# Shaping a minibinder for a DUF1203 protein

The target is a DUF1203 domain-containing protein from Pseudomonadota. Its binding site spans several strands, their neighboring loops and part of a helix.

Target sequence: MSFVVTGLPAQDFQPLFGLPDEALAARGVQRMSVTAPLGFPCRISLEDRPVGDTVLLMNFEHQPADTPFRSRHAIFVGEQANKAARYVDELPPVLAARPFTSLRAFDAAGMMTDGALVAVGDLPDEIRRMLDAPGTAYLHAHYPGRGCFAARIARA

Starting binder, 78 residues: GEPIPFDSAINGLEYLAITGQTEEAAELARRYAEQSASLPNPRYRLVVLEDAIDEEANIFTLEIPLLGVRWRIRVKRQ

Backbone model:
Amino acid sequence: MSFVVTGLPAQDFQPLFGLPDEALAARGVQRMSVTAPLGFPCRISLEDRPVGDTVLLMNFEHQPADTPFRSRHAIFVGEQANKAARYVDELPPVLAARPFTSLRAFDAAGMMTDGALVAVGDLPDEIRRMLDAPGTAYLHAHYPGRGCFAARIARA
Amino acid sequence: GEPIPFDSAINGLEYLAITGQTEEAAELARRYAEQSASLPNPRYRLVVLEDAIDEEANIFTLEIPLLGVRWRIRVKRQ
């Protein structure tokens, strides 16, 4: 089966772009400069931003469903991100560049139905296995350890 | 006892596993199991189904049900 990894909708974040730092801070958002080639993964473009870019750091509710698995984490979005990325049957750079992914399956109600720590070499197969289960509506990829939401994954 | 925060438990176990602290991961999982054993709702009890090291393949496996989700952590050791 085919899978797609999608970035967050750019339109949800674009009202923040270009705001003065004081206006961002009033909304709990912090602008930062990218200082290393890895470590600033944009949730819209699904690419780590290059050194010199600006990113916005914010708390984002990636699982808003009213279940025990309701969840939010800090994320980066790149301030130049104009369009949600779409990767079909391939891993975006933000996942391909990490040795492990914490992969989580959800049903349509937002109840978690499966979970595994997955080495990057096994990740495409594990994505397909979890999506092939009849109760799975979508997956979330998280970075292990800090637990930050990385990307949404669905059937293509 | 208090319910174990799901995200904190999973994130901590995964961190220990990926940094090679596999004995520490197994001990932490067992401690969570002890802390949650008396909770009235069994869905909030963490249970350790497997905490194993395959010395020949050099693989650590941890398998734990929590909130109805059977988490699987499997890492190749150095």

The binder meets this site mainly through its first helix and third strand. Every structure and change in binding described here is computed, not measured. Each design is built on, and compared with, the best so far, called the working design.

## Design 1: D51→Q

Binder D51, in the first strand, has no lasting contact with the target. Would D51→Q be a step backward?

Prediction: Yes, binding worsens sharply. No reliable bound arrangement emerges, a result the contacts do not explain. The starting binder remains the working design.

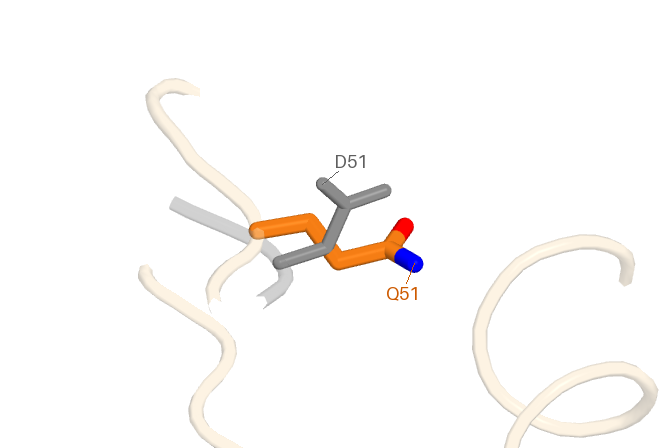
D51→Q, with the old side chain gray and the new one orange; target residues, blue in other close-ups, are too distant to appear. Here and below, any dashes link polar atoms that lie close in one sampled model; the discussion ignores those that don't recur across predictions.

## Design 2: W71→G

Binder W71, in the third strand, rests against target R104, M112, G115 and A116. Is W71→G likely to harm binding?

Prediction: Yes, likely very harmful. The binder has no convincing placement. Glycine probably leaves a gap at the interface and loosens the strand.

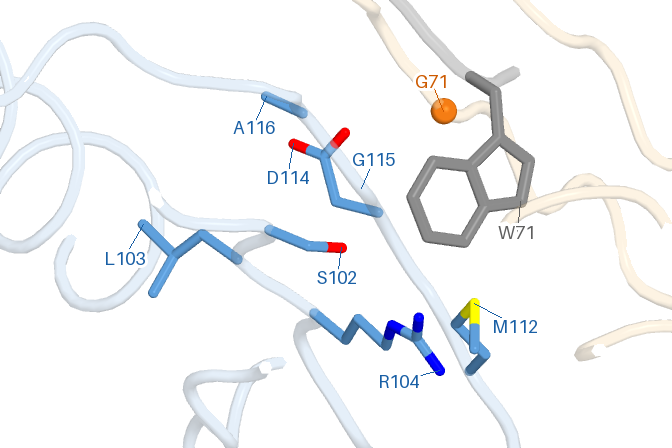
W71→G beside target R104, M112, G115 and A116.

## Design 3: D7→E and R72→E

Binder D7, in the first helix, hydrogen-bonds to target S71 and forms a salt bridge with R104. Binder R72, in the third strand, forms salt bridges with target D114 and E126, touches A116, lies near R129 and pairs its backbone with G115 and L117. Are these substitutions beneficial, detrimental or neutral?

Prediction: Strongly detrimental. Binder E7 keeps its partners, but E72 retains only the backbone bonds. Packing also shifts elsewhere, with binder I73 and V75 losing contact. Placing a negative charge beside two target acids is the likelier cause, though neither substitution is tested alone.

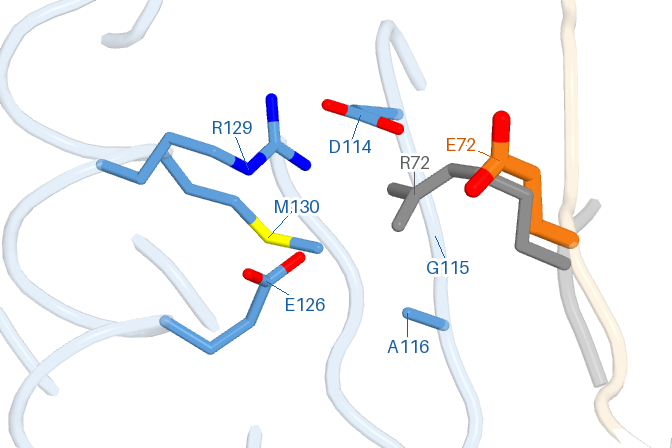
R72→E near target D114, E126 and R129.

## Design 4: I18→L and W71→R

Binder I18, in the first helix, touches target F100, L117 and P144, while binder W71 lies against target R104 and its neighbors. Does this pair of substitutions improve the binder?

Prediction: It appears not; binding worsens greatly. The complex becomes uncertain. Arginine may be repelled by target R104, and leucine's different branching could also contribute.

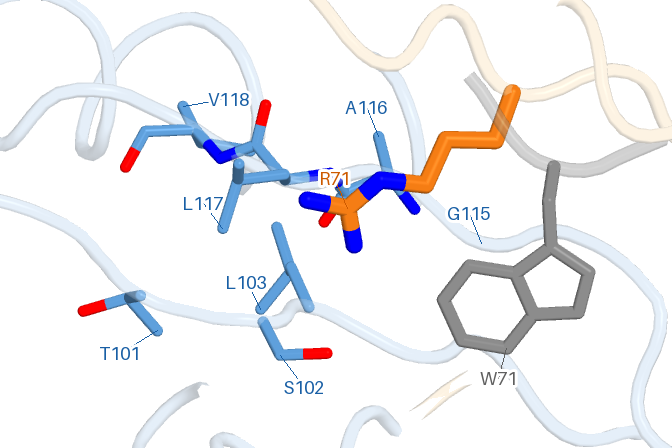
W71→R, laid onto the earlier pose, near target S102, G115 and A116.

## Design 5: Y44→Q

Binder Y44 sits in a loop without a steady target partner. Would the Y44→Q variant bind more weakly than the working design, or more strongly?

Prediction: More strongly, most likely. Q44 has no steady partner either, and binder D7 loses its hydrogen bond to target S71, so the contacts leave the gain unexplained. Y44→Q enters the working design.

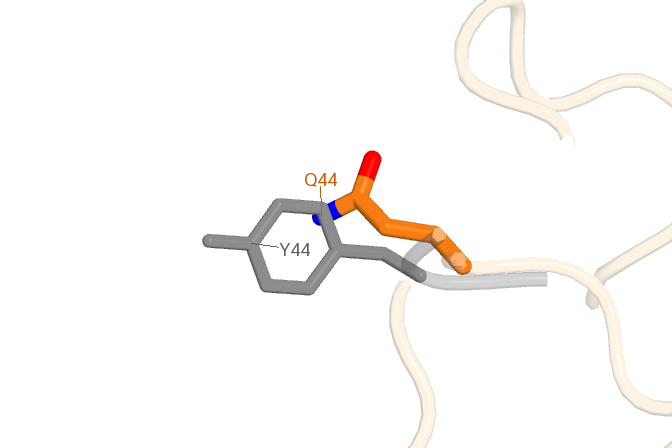
Y44→Q, with no target residue near enough to draw.

## Design 6: E27→A, I64→V and W71→Y

Binder E27, in the second helix, and I64, in the second strand, make no lasting target contact. Binder W71 covers target R104, M112, G115 and A116. Would changing all three be a step backward?

Prediction: No, a step forward. Y71 still lies against target G115 and A116 and now hydrogen-bonds to S102 and R104. Hydrogen bonds from binder D7 to target S71 and binder N11 to target R104 also reappear. Tyrosine plausibly suits this partly polar patch by combining a flat ring with a hydroxyl, but its share of the gain is not isolated. All three substitutions carry forward.

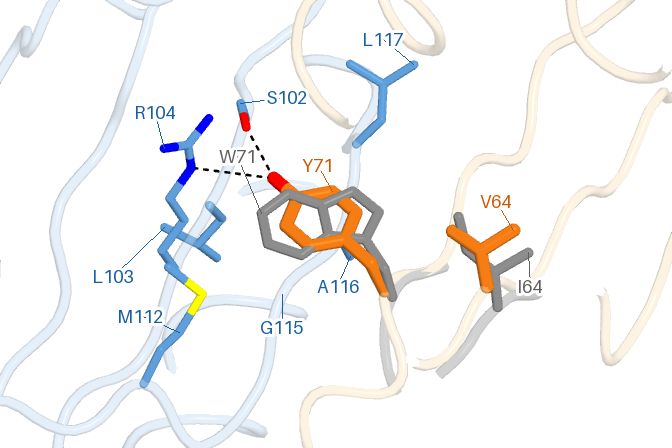
W71→Y and I64→V, with target S102, R104, G115 and A116.

## Design 7: Y71→Q

Binder Y71 hydrogen-bonds to target S102 and R104 while resting on G115 and A116. Is Y71→Q likely to be harmful?

Prediction: Yes, severely. Q71 keeps the packing but loses both hydrogen bonds, and a new backbone bond from binder R70 to target G115 does not compensate. Glutamine probably lacks the reach and broad, rigid surface of a large aromatic side chain. Tyrosine stays.

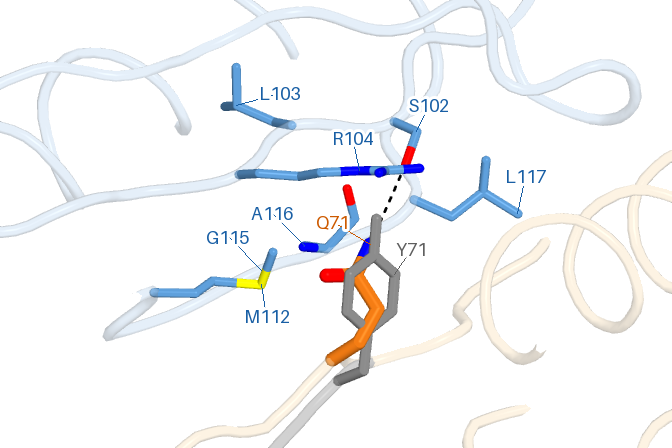
Y71→Q beside target S102, R104, G115 and A116.

## Design 8: Y71→E and R74→F

Binder Y71 bonds to target S102 and R104, whereas binder R74, farther along the strand, only grazes target F100 and L117. Which label fits these substitutions: beneficial, detrimental or neutral?

Prediction: Detrimental, by a wide margin. No dependable complex emerges. Trading the ring for a charge that may be partly buried is a plausible cause, although R74→F cannot be excluded.

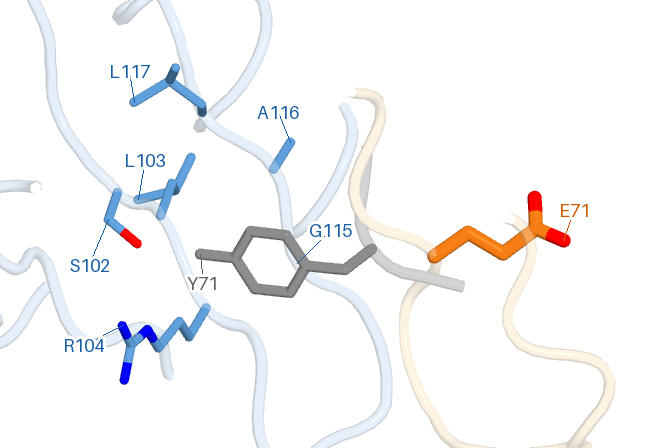
Y71→E, laid onto the earlier pose, near target S102 and R104.

## Design 9: V69→L

Binder V69, in the third strand, nestles against target F69, M112 and D114. Is the binder improved by V69→L?

Prediction: It appears not; binding is much worse. Leucine keeps those partners and adds target T113, while binder Y71 gains contact with target M112. The contacts alone do not explain the loss. Valine's compact shape and preference for strands may matter more than extra contact.

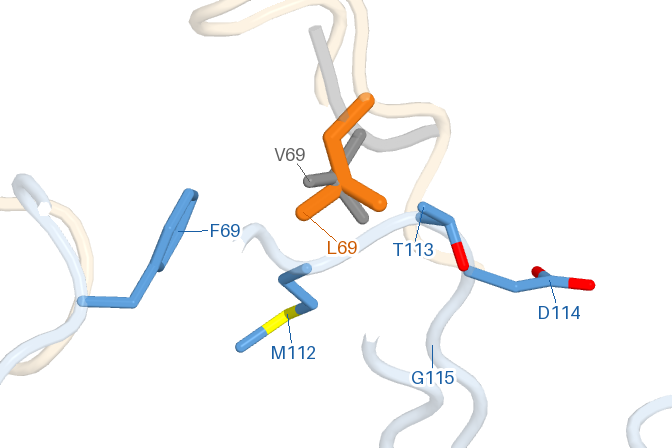
V69→L among target F69, M112, T113 and D114.

## Design 10: F6→E and Y71→H

Binder F6, in the first helix, leans on target F69 and M112, and binder Y71 reaches target S102 and R104. Would this variant bind more weakly or more strongly?

Prediction: Far more weakly, most likely. Its placement is unresolved. Glutamate probably suits the hydrophobic patch poorly, and histidine is shorter than tyrosine; either could be responsible.

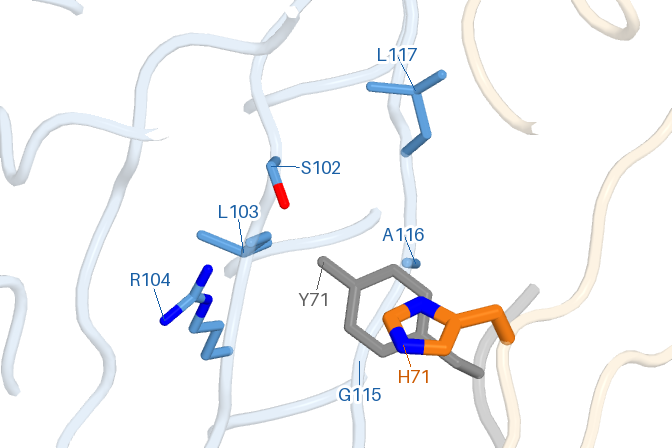
Y71→H near target S102, R104 and A116.

## Design 11: F6→Y, R70→V and R72→Y

Binder F6 touches target F69 and M112. In the binder's third strand, R70 brushes target D114 and G115, and binder R72 pairs with the charges of target D114 and E126. Would these substitutions set the binder back?

Prediction: Yes, a long way. No trustworthy binding geometry emerges. Losing the positive charge at position 72 may hurt, as design 3 also suggests, but the three effects cannot be separated.

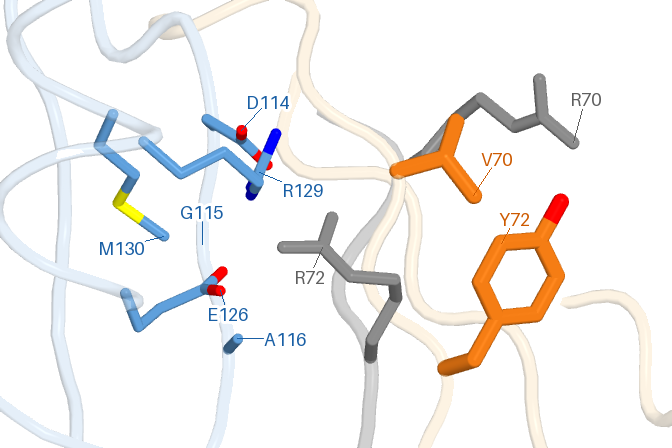
R72→Y and R70→V, laid onto the earlier pose, near target D114, E126 and R129.

## Design 12: N11→Y, R70→H and Y71→T

Binder N11, in the first helix, and Y71 both hydrogen-bond to target R104, while binder R70 skims target D114 and G115. Is this combination likely to harm binding?

Prediction: Yes, likely very harmful. The binder cannot be placed with confidence. Tyrosine at position 11 may crowd target R104, while threonine at 71 is probably too short to reach it.

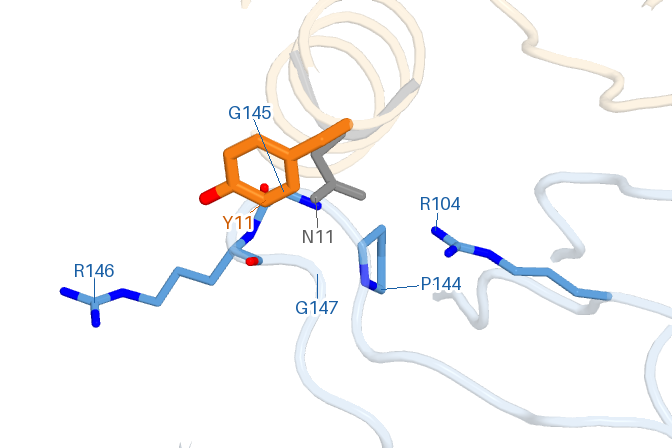
N11→Y, laid onto the earlier pose, near target R104, P144 and G145.

## Design 13: I10→F and V69→A

Binder I10, in the first helix, only just reaches target R104, and binder V69 sits against target F69, M112 and D114. Is this pair beneficial, detrimental or neutral?

Prediction: Heavily detrimental. The bound arrangement is unclear. Alanine may underfill valine's space, and phenylalanine may be too bulky for its place on the helix.

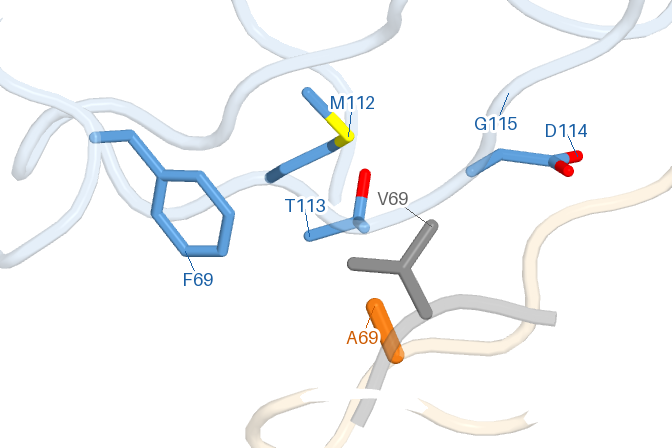
V69→A beside target F69, M112 and D114.

## Design 14: N11→S and E14→S

Binder N11 bonds to target R104. Binder E14, a helical turn away, hydrogen-bonds to target S102 and touches L117 and P144. Do two serines improve the binder?

Prediction: It appears not; binding falls steeply. No well-defined complex results. Serine can form hydrogen bonds, but is probably too short to reach these partners.

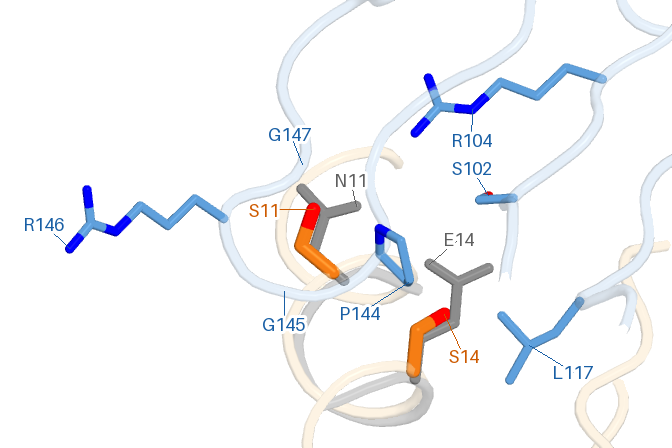
E14→S and N11→S near target S102, R104, L117 and P144.

## Design 15: I10→D

Binder I10 has only glancing contact with target R104. Would I10→D make binding weaker or stronger?

Prediction: Much weaker, most likely. There is no reliable placement, and so slight a contact hardly explains that. Isoleucine may support the binder's own fold in a way that charged aspartate cannot.

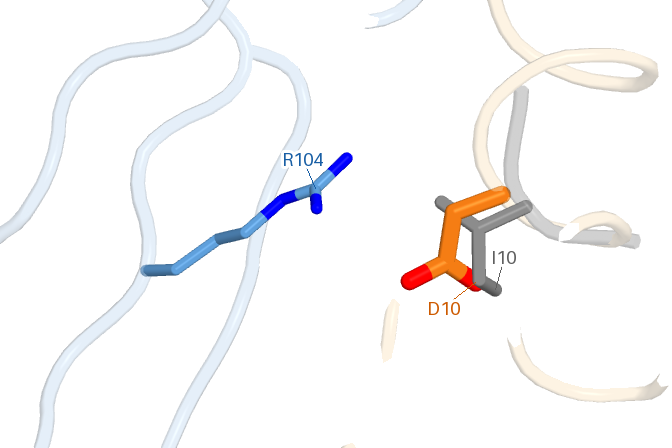
I10→D, laid onto the earlier pose, near target R104.

## Design 16: I18→G, R70→Y and R72→A

Binder I18 meets target F100, L117 and P144. Binder R70 lightly touches target D114 and G115, and binder R72 forms salt bridges with target D114 and E126. Would these substitutions be a step backward?

Prediction: Yes, a large one. The binder's position becomes uncertain. Removing hydrophobic packing and charge pairing together probably weakens the hold of both helix and strand.

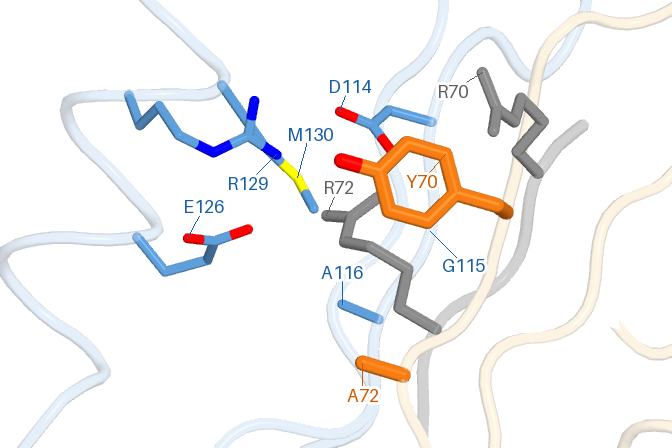
R72→A and R70→Y, laid onto the earlier pose, near target D114 and E126.

## Design 17: N41→D and P65→R

Neither binder N41, in a loop, nor P65, in the second strand, contacts the target consistently. Are these substitutions likely to be harmful?

Prediction: No, likely beneficial. Neither new residue finds a steady target partner, but binder R70 gains a backbone hydrogen bond to target G115, and binder Y71 now also presses against target R104. Replacing proline may regularize the binder's sheet, though N41→D could contribute too. Both join the working design.

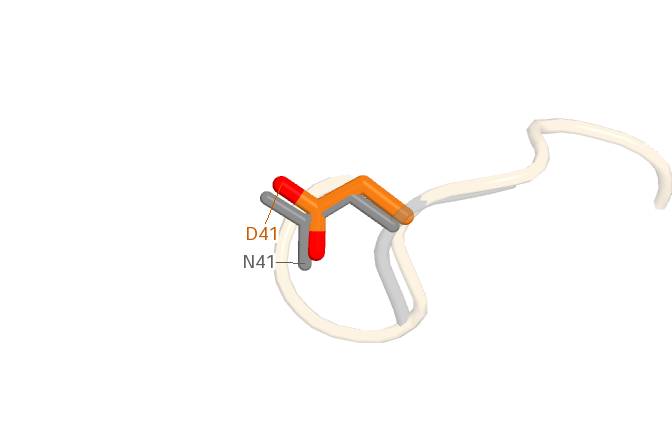
N41→D, with no target residue close enough to show.

## What this target wants

Design 17 is the best overall, carrying E27→A, N41→D, Y44→Q, I64→V, P65→R and W71→Y. Its predicted binding is far better than the starting binder's, and its interface is modelled with confidence.

Final sequence: GEPIPFDSAINGLEYLAITGQTEEAAALARRYAEQSASLPDPRQRLVVLEDAIDEEANIFTLEVRLLGVRYRIRVKRQ

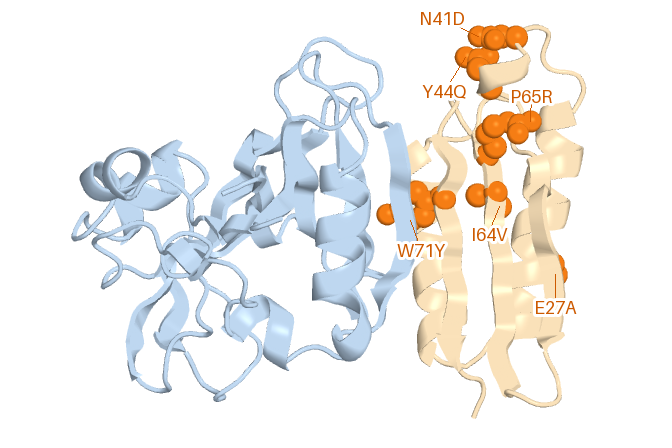
The final complex, with the target pale blue, the binder pale orange and side chains that differ from the start as orange spheres.

The predictions favor a binder strand whose backbone, at positions 70 and 72, pairs with target G115 and L117. Along it, they favor compact valine at 69 against target F69 and M112, a large aromatic at 71, with tyrosine able to bond to target S102 and R104, and arginine at 72 near target E126. Binder L67, I73 and V75 add hydrophobic contact on either side.

On the binder's first helix, the favored designs keep hydrophobic F6, I10 and I18, along with polar D7, N11 and E14, which reach target S71, R104 and S102. Apart from I10, these positions change only in combinations, so their individual needs are less certain.

The predictions disfavor small or nonaromatic residues at binder position 71, leucine at 69, and combinations that remove R72 or shorten the helix's contacting side chains. Positions with little or no target contact deserve care as well: D51→Q and I10→D each cost much predicted binding, yet five of the six retained substitutions lie at positions with no steady target partner.